# Side-chain swaps in a minibinder for a colicin E5 ribonuclease domain

The target is a colicin E5 ribonuclease domain-containing protein from the Telluria group.

Target sequence: MIIDDKILEQLEARGWTEQEVLDLIDTKPVGRSSDNRTPRKTGDGGGRRDTATVYGSRDGGHIVVNDRTGEVVHISDKNDPYWKSDSRIIWE

Starting binder: SYSSPRAVRTALHAILRNAHDAGVPLSDDDLRRIKEGIINLYELAGDDEHAFNQVYLHAREFGFADEVVAILREVLPPEVLAEVEEFVRAAQ

Predicted structure:
């Protein structure tokens, strides 16, 4: 599992600890998504065209992890009562 | 202006909800405040398109997607806008 500087900066503000993120990837997936980030967003000069797995819960906080690279692509904001789940997620 | 992306989203949610609950279009003042909020959000979140995806989802919930997308197109730089527009297309 890989957590870049963008995600690291978001953790506390969005109500996550790094350990909580690490623990979630060992749980049963709750959905499917994708990682289609462009090279500008990835930091290694390569784009992504990968499937991704969603862990956590629809309403209690979730993360999206790239299946090939193990990168954490997105974390939800657990401290926002109005947070809207990404509509591209296919919940299982 | 606000000090966090969450505070901006909360303020935008209130504007959208109030117009929706009153059964009226967004006023010129509402549109100005939403535009100012999106500019503030860009200053706080930079090129993180997920912040603007949230704004779109809130606007769609209350029936003001077209108005808010027009503002996003006016304000956002092309590289961020392209990612937000891809999200909007996929969300429909």
């Amino acid at each position: 599992m890989i957590i870049d500087d963008k995600i690291l900066e978001q953790l506390e503000a969005r109500g996550w600890t790094e350990q909580e993120v690490l623990d979630l990837i060992d749980t049963k997936p709750v959905g499917r998504s994708s990682d289609n980030r462009t090279p500008r967003k990835t930091g290694d000069g390569g784009g992504r065209r990968d499937t991704a797995t969603v862990y956590g819960s629809r309403d209690g906080g979730h993360i999206v992890v790239n299946d090939r690279t193990g990168e954490v692509v997105h974390i939800s904001d657990k401290n926002d009562p109005y947070w809207k789940s990404d509509s591209r997620i296919i919940w299982e | 202006s606000y000090s966090s992306p969450r505070a901006v989203r909360t303020a935008l949610h209130a504007i959208l909800r109030n117009a929706h609950d009153a059964g009226v279009p967004l006023s010129d003042d509402d549109l100005r405040r939403i535009k100012e909020g999106i500019i503030n959000l860009y200053e706080l979140a930079g090129d993180d398109e997920h912040a603007f995806n949230q704004v779109y989802l809130h606007a769609r919930e209350f029936g003001f997607a077209d108005e808010v997308v027009a503002i996003l197109r006016e304000v956002l730089p092309p590289e961020v806008l392209a990612e937000v527009e891809e999200f909007v297309r996929a969300a429909q």

All structures and outcomes here are computed, and none has been checked by experiment.

## Ala90Glu

Q: What does Ala90Glu do to the starting binder?

A: Predicted affinity is about the same. Glutamate keeps alanine's contact with target Arg88 and adds a salt bridge, which brings no clear gain. The starting design remains the current lead.

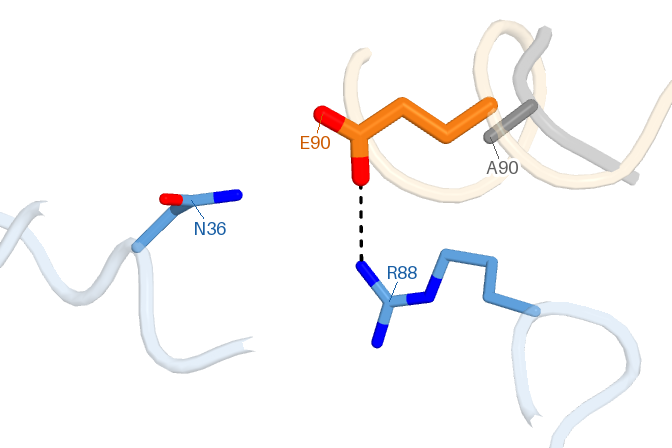
Ala90Glu near target Asn36 and Arg88, with the old side chain gray, the new one orange and target residues blue. The close-ups each come from a single predicted structure, whose polar contacts are dashed; the discussion ignores those that don't recur across predictions.

## His58Asn

Q: How does His58Asn fare in helix 3?

A: The calculation disfavors it. Histidine hydrogen-bonds to the backbone of target Tyr82 and lies against Tyr82 and Lys84. Asparagine may be too small to do both, but this candidate's placement is too uncertain to tell.

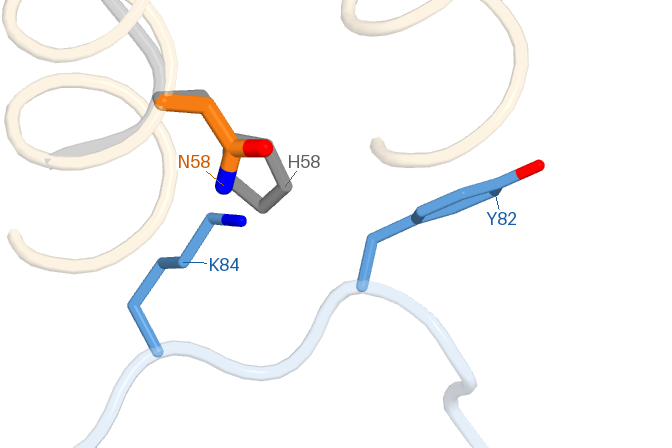
His58Asn with target Tyr82 and Lys84.

## Ala51Glu

Q: What follows from Ala51Glu, also in helix 3?

A: The modelled interaction gets much stronger. Alanine has no lasting contact, whereas glutamate forms a salt bridge with target Arg14, probably supplying a missing countercharge. Binder Asp48 also settles against target Lys6. This candidate becomes the current lead.

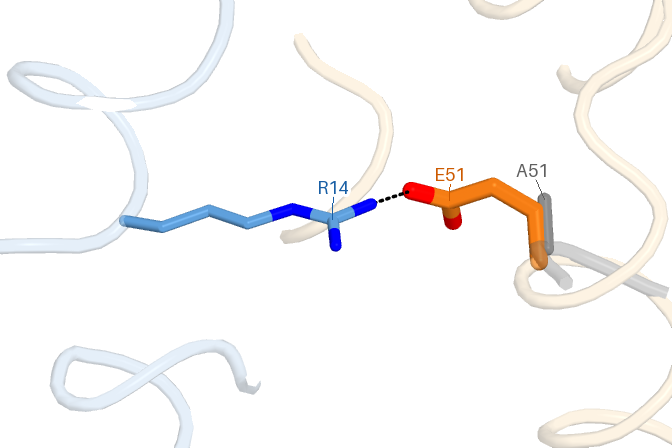
Ala51Glu with target Arg14.

## His13Val/Glu49Leu/His58Phe

Q: How does this hydrophobic trio compare with the current lead?

A: It is predicted to bind far more weakly. Val13 loses touch with target Tyr82, Leu49 gives up the salt bridge to target Lys41, and Phe58 keeps its packing but cannot hydrogen-bond to the Tyr82 backbone. Any of these losses could contribute.

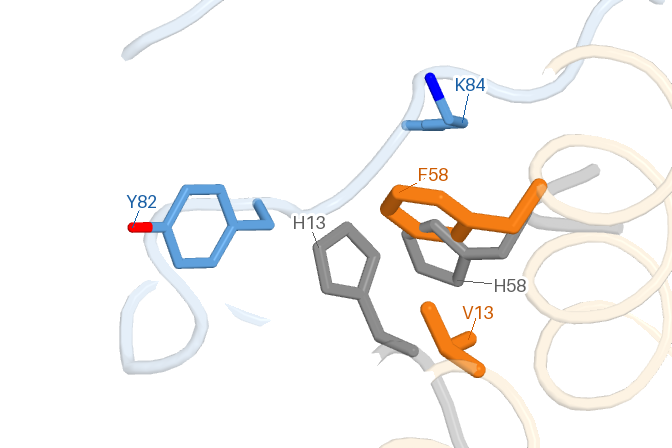
His58Phe and His13Val with target Tyr82 and Lys84.

## Thr10Asn/Glu79Leu/Phe87Leu

Q: What happens with these swaps in helices 1 and 5?

A: Predicted affinity is much higher. Asn10 rests against target Tyr82, which threonine only grazes. Leu79 preserves the contact with target Arg40, while Leu87 stays on target Arg88 but leaves Asp86. These modest changes do not explain the size of the gain, and no swap can be credited alone. All three pass into the current lead.

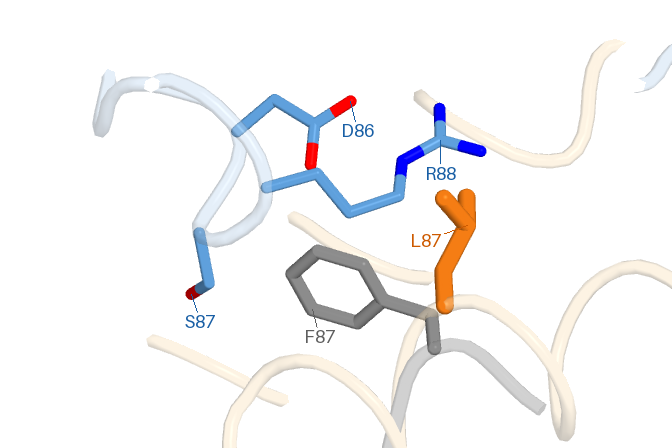
Phe87Leu with target Asp86, Ser87 and Arg88.

## Gln54Asn

Q: Does shortening this helix 3 amide matter?

A: The swap is predicted to be tolerated, with no real change. Like glutamine, asparagine packs against target Trp83 and Lys84 and hydrogen-bonds to the Lys84 backbone, so either length seems to fit. The current lead keeps Gln54.

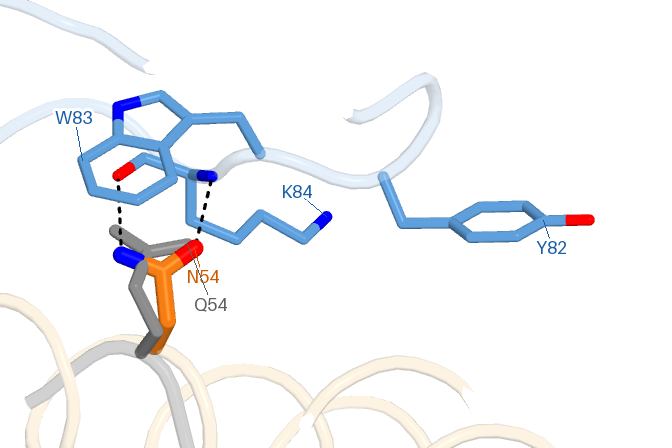
Gln54Asn with target Tyr82, Trp83 and Lys84.

## Glu49Asp/His58Phe/Glu83Asp

Q: What comes of two shorter acids and a phenylalanine?

A: The modelled interaction gets weaker. The acids keep their salt bridges, Asp49 to target Lys41 and Asp83 to Arg40 and Lys41. However, Asp83 loses the hydrogen bond to target Thr38 and the packing against Lys41, and Phe58 again lacks histidine's backbone bond. Charge pairing alone appears insufficient.

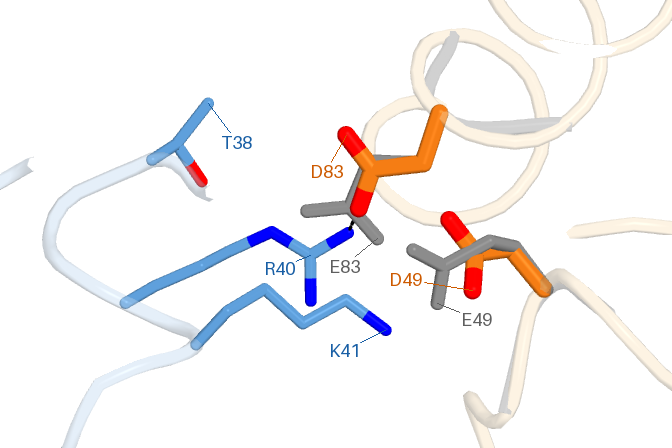
Glu83Asp and Glu49Asp with target Thr38, Arg40 and Lys41.

## Arg9Val

Q: What is the effect of Arg9Val in helix 1?

A: Predicted affinity is lower. Arginine forms salt bridges with target Asp77 and Asp80 and leans on Trp83, whereas valine makes no lasting contact. Binder His58 also loses its backbone hydrogen bond. These losses apparently outweigh any relief from removing a positive charge near target Arg14.

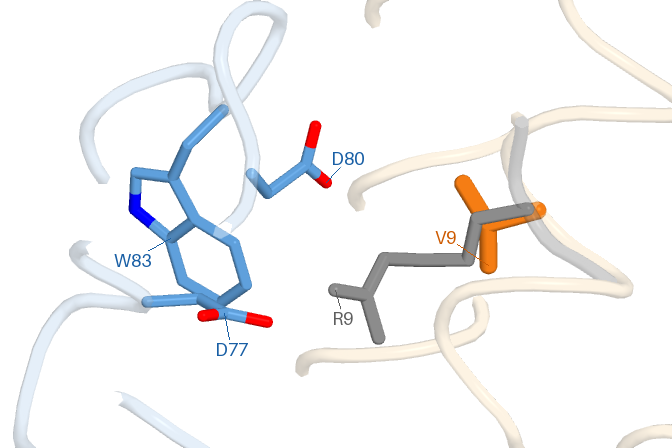
Arg9Val with target Asp77, Asp80 and Trp83.

## Arg6Gln/Ala90Tyr/Ala91Glu

Q: How do these swaps near the binder's two ends fare?

A: The calculation strongly disfavors them. Gln6 loses the salt bridge to target Asp77 and trades a backbone hydrogen bond at Ala13 for one at Asn79. Tyr90 still touches target Arg88, but binder Leu87 no longer does. Glu91 gains hydrogen bonds to target Ser87, which seem not to compensate.

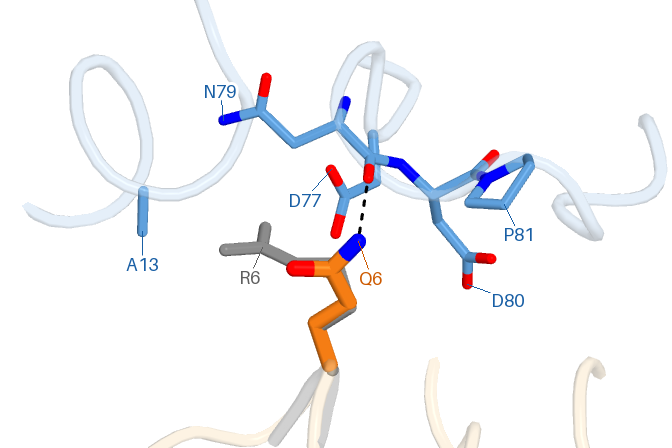
Arg6Gln with target Ala13, Asp77, Asn79, Asp80 and Pro81.

## Asp48Ser/Leu57Phe/Leu79Phe

Q: What do a loop serine and two phenylalanines bring?

A: The set is predicted to be very damaging. Ser48 gives up aspartate's salt bridge to target Arg14, hydrogen bond to Gln10 and contact with Lys6. Phe57 spreads from target Lys84 onto Asp86 and Ser87, and Phe79 stays on Arg40. The lost acid is a plausible cause, though the added bulk may also count.

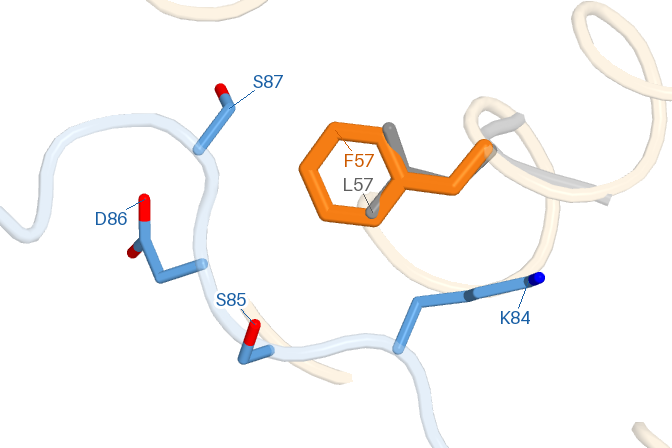
Leu57Phe with target Lys84, Ser85, Asp86 and Ser87.

## Arg6Lys/Asn10Tyr/Glu83Gln

Q: Where does this combination leave the binder?

A: It is predicted to bind much more weakly. Though still positive, Lys6 loses the links to target Asp77 and Ala13. Neutral Gln83 forfeits the salt bridges to target Arg40 and Lys41. Tyr10 adds contacts along target Asn79 to Pro81, apparently too little to offset the lost charge pairs.

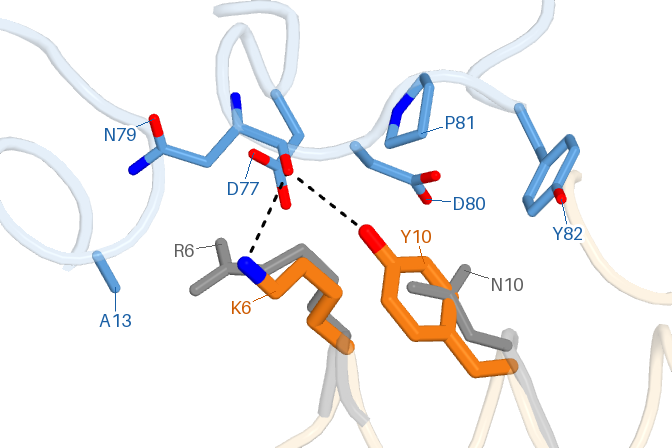
Arg6Lys and Asn10Tyr with target Ala13, Asp77, Asn79, Asp80, Pro81 and Tyr82.

## Glu51Leu

Q: What does leucine do at binder position 51?

A: Predicted affinity is far lower. Leucine packs against target Trp83, but the salt bridge to Arg14 disappears. With alanine and leucine both well behind glutamate, this position seems to need charge more than bulk.

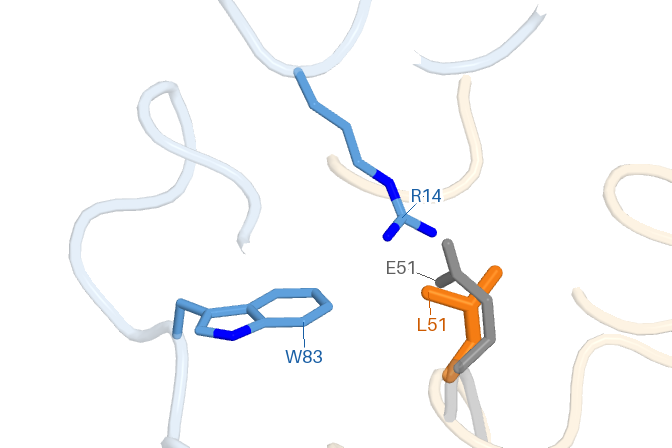
Glu51Leu with target Arg14 and Trp83.

## Arg9Leu/His13Arg/Leu57Ser

Q: What results from these swaps in helices 1 and 3?

A: The modelled interaction gets much weaker. Leu9 only brushes target Asp80, leaving arginine's salt bridges unreplaced. Arg13 and Ser57 keep their contacts with target Tyr82 and Lys84, respectively. Given the Arg9Val result, position 9 probably accounts for part of the drop.

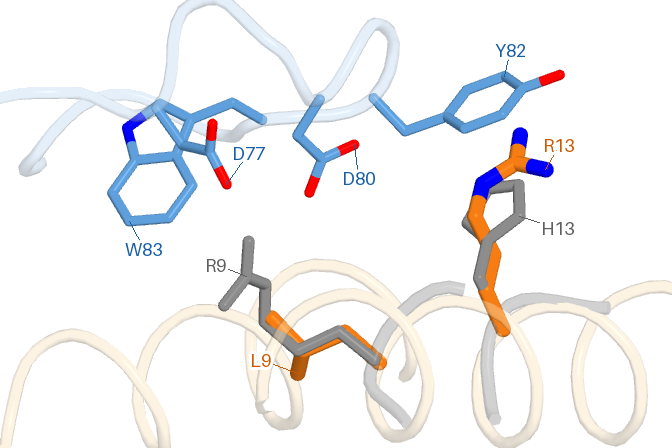
Arg9Leu and His13Arg with target Asp77, Asp80, Tyr82 and Trp83.

## Arg9Tyr

Q: How does an aromatic ring fare at binder position 9?

A: The swap is strongly disfavored by the calculation. Tyrosine only skims target Asp80 and Trp83 and forms no salt bridge. Binder Asp48 also loses its pairing with target Arg14, and binder His58 its backbone bond, suggesting a wider disturbance.

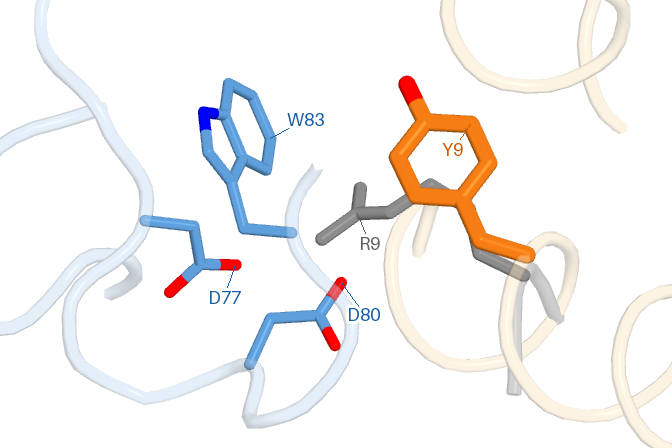
Arg9Tyr with target Asp77, Asp80 and Trp83.

## Arg9Glu/Arg17Tyr/Glu61Asp

Q: What happens when a charge reversal joins two other swaps?

A: This candidate is predicted to bind more weakly. Glu9 places a negative charge beside target Asp80, likely replacing attraction with repulsion. Tyr17 loses a marginal contact with target Tyr82, and Asp61 keeps the salt bridge to target Lys84 without packing against it.

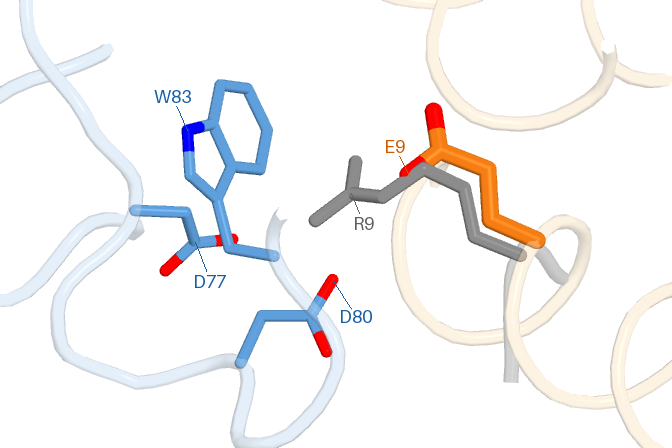
Arg9Glu with target Asp77, Asp80 and Trp83.

## Gln54Ala/Leu79Phe/Val80Leu

Q: How do these nonpolar swaps compare with the current lead?

A: They are predicted to be damaging. Ala54 still touches target Lys84 but loses its backbone hydrogen bond and the Trp83 contact, both of which asparagine preserves. Phe79 remains on target Arg40, and Leu80 hardly reaches the target. Binder Asp47 also loses its salt bridge to Arg40, so the cause may be shared.

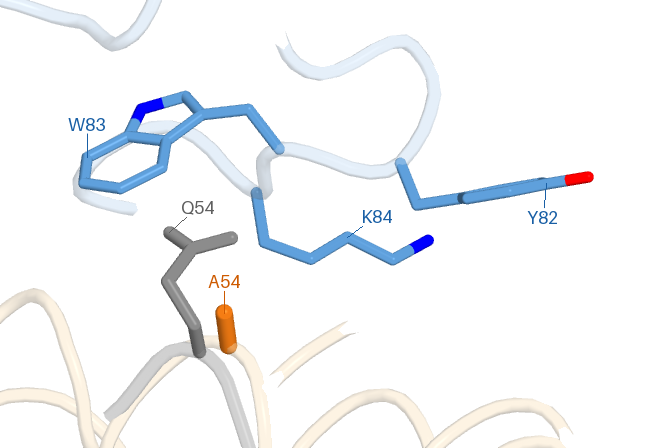
Gln54Ala with target Tyr82, Trp83 and Lys84.

## The final design

The best design carries Thr10Asn/Ala51Glu/Glu79Leu/Phe87Leu. It has a confidently modelled interface and is predicted to bind far more tightly than the starting binder.

Final sequence: SYSSPRAVRNALHAILRNAHDAGVPLSDDDLRRIKEGIINLYELAGDDEHEFNQVYLHAREFGFADEVVAILREVLPPLVLAEVEELVRAAQ

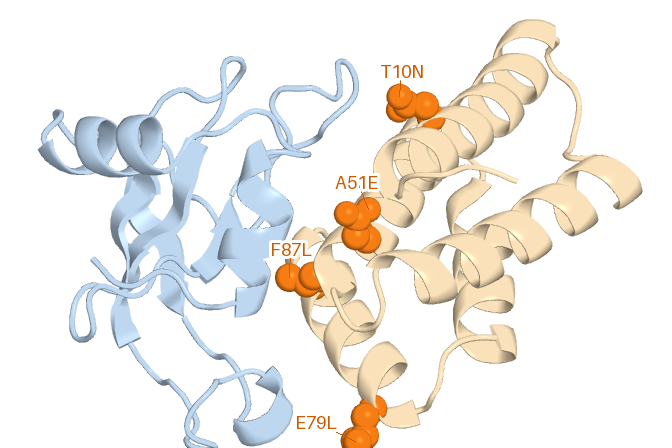
The final complex, with the target pale blue, the binder pale orange and side chains that differ from the start as orange spheres.

## What this target wants

The predictions favor matched charges. The clearest cases are binder Glu51 against target Arg14, and binder Arg9 against target Asp77 and Asp80. Swaps made in combination also point to keeping Arg6 by target Asp77, Asp48 by target Arg14, and Glu83 and an acid at position 49 by target Lys41.

Along the target's Tyr82 to Lys84 loop, they favor side chains that both pack and hydrogen-bond to the backbone: histidine at binder position 58 and glutamine or asparagine at 54. Binder Asn10, Leu79 and Leu87, facing target Tyr82, Arg40 and Arg88, are favored as a set.

The calculations argue against neutralizing or reversing the key charges, or trading them for hydrophobic bulk. Extra contacts elsewhere do not make up for such losses in any candidate tried.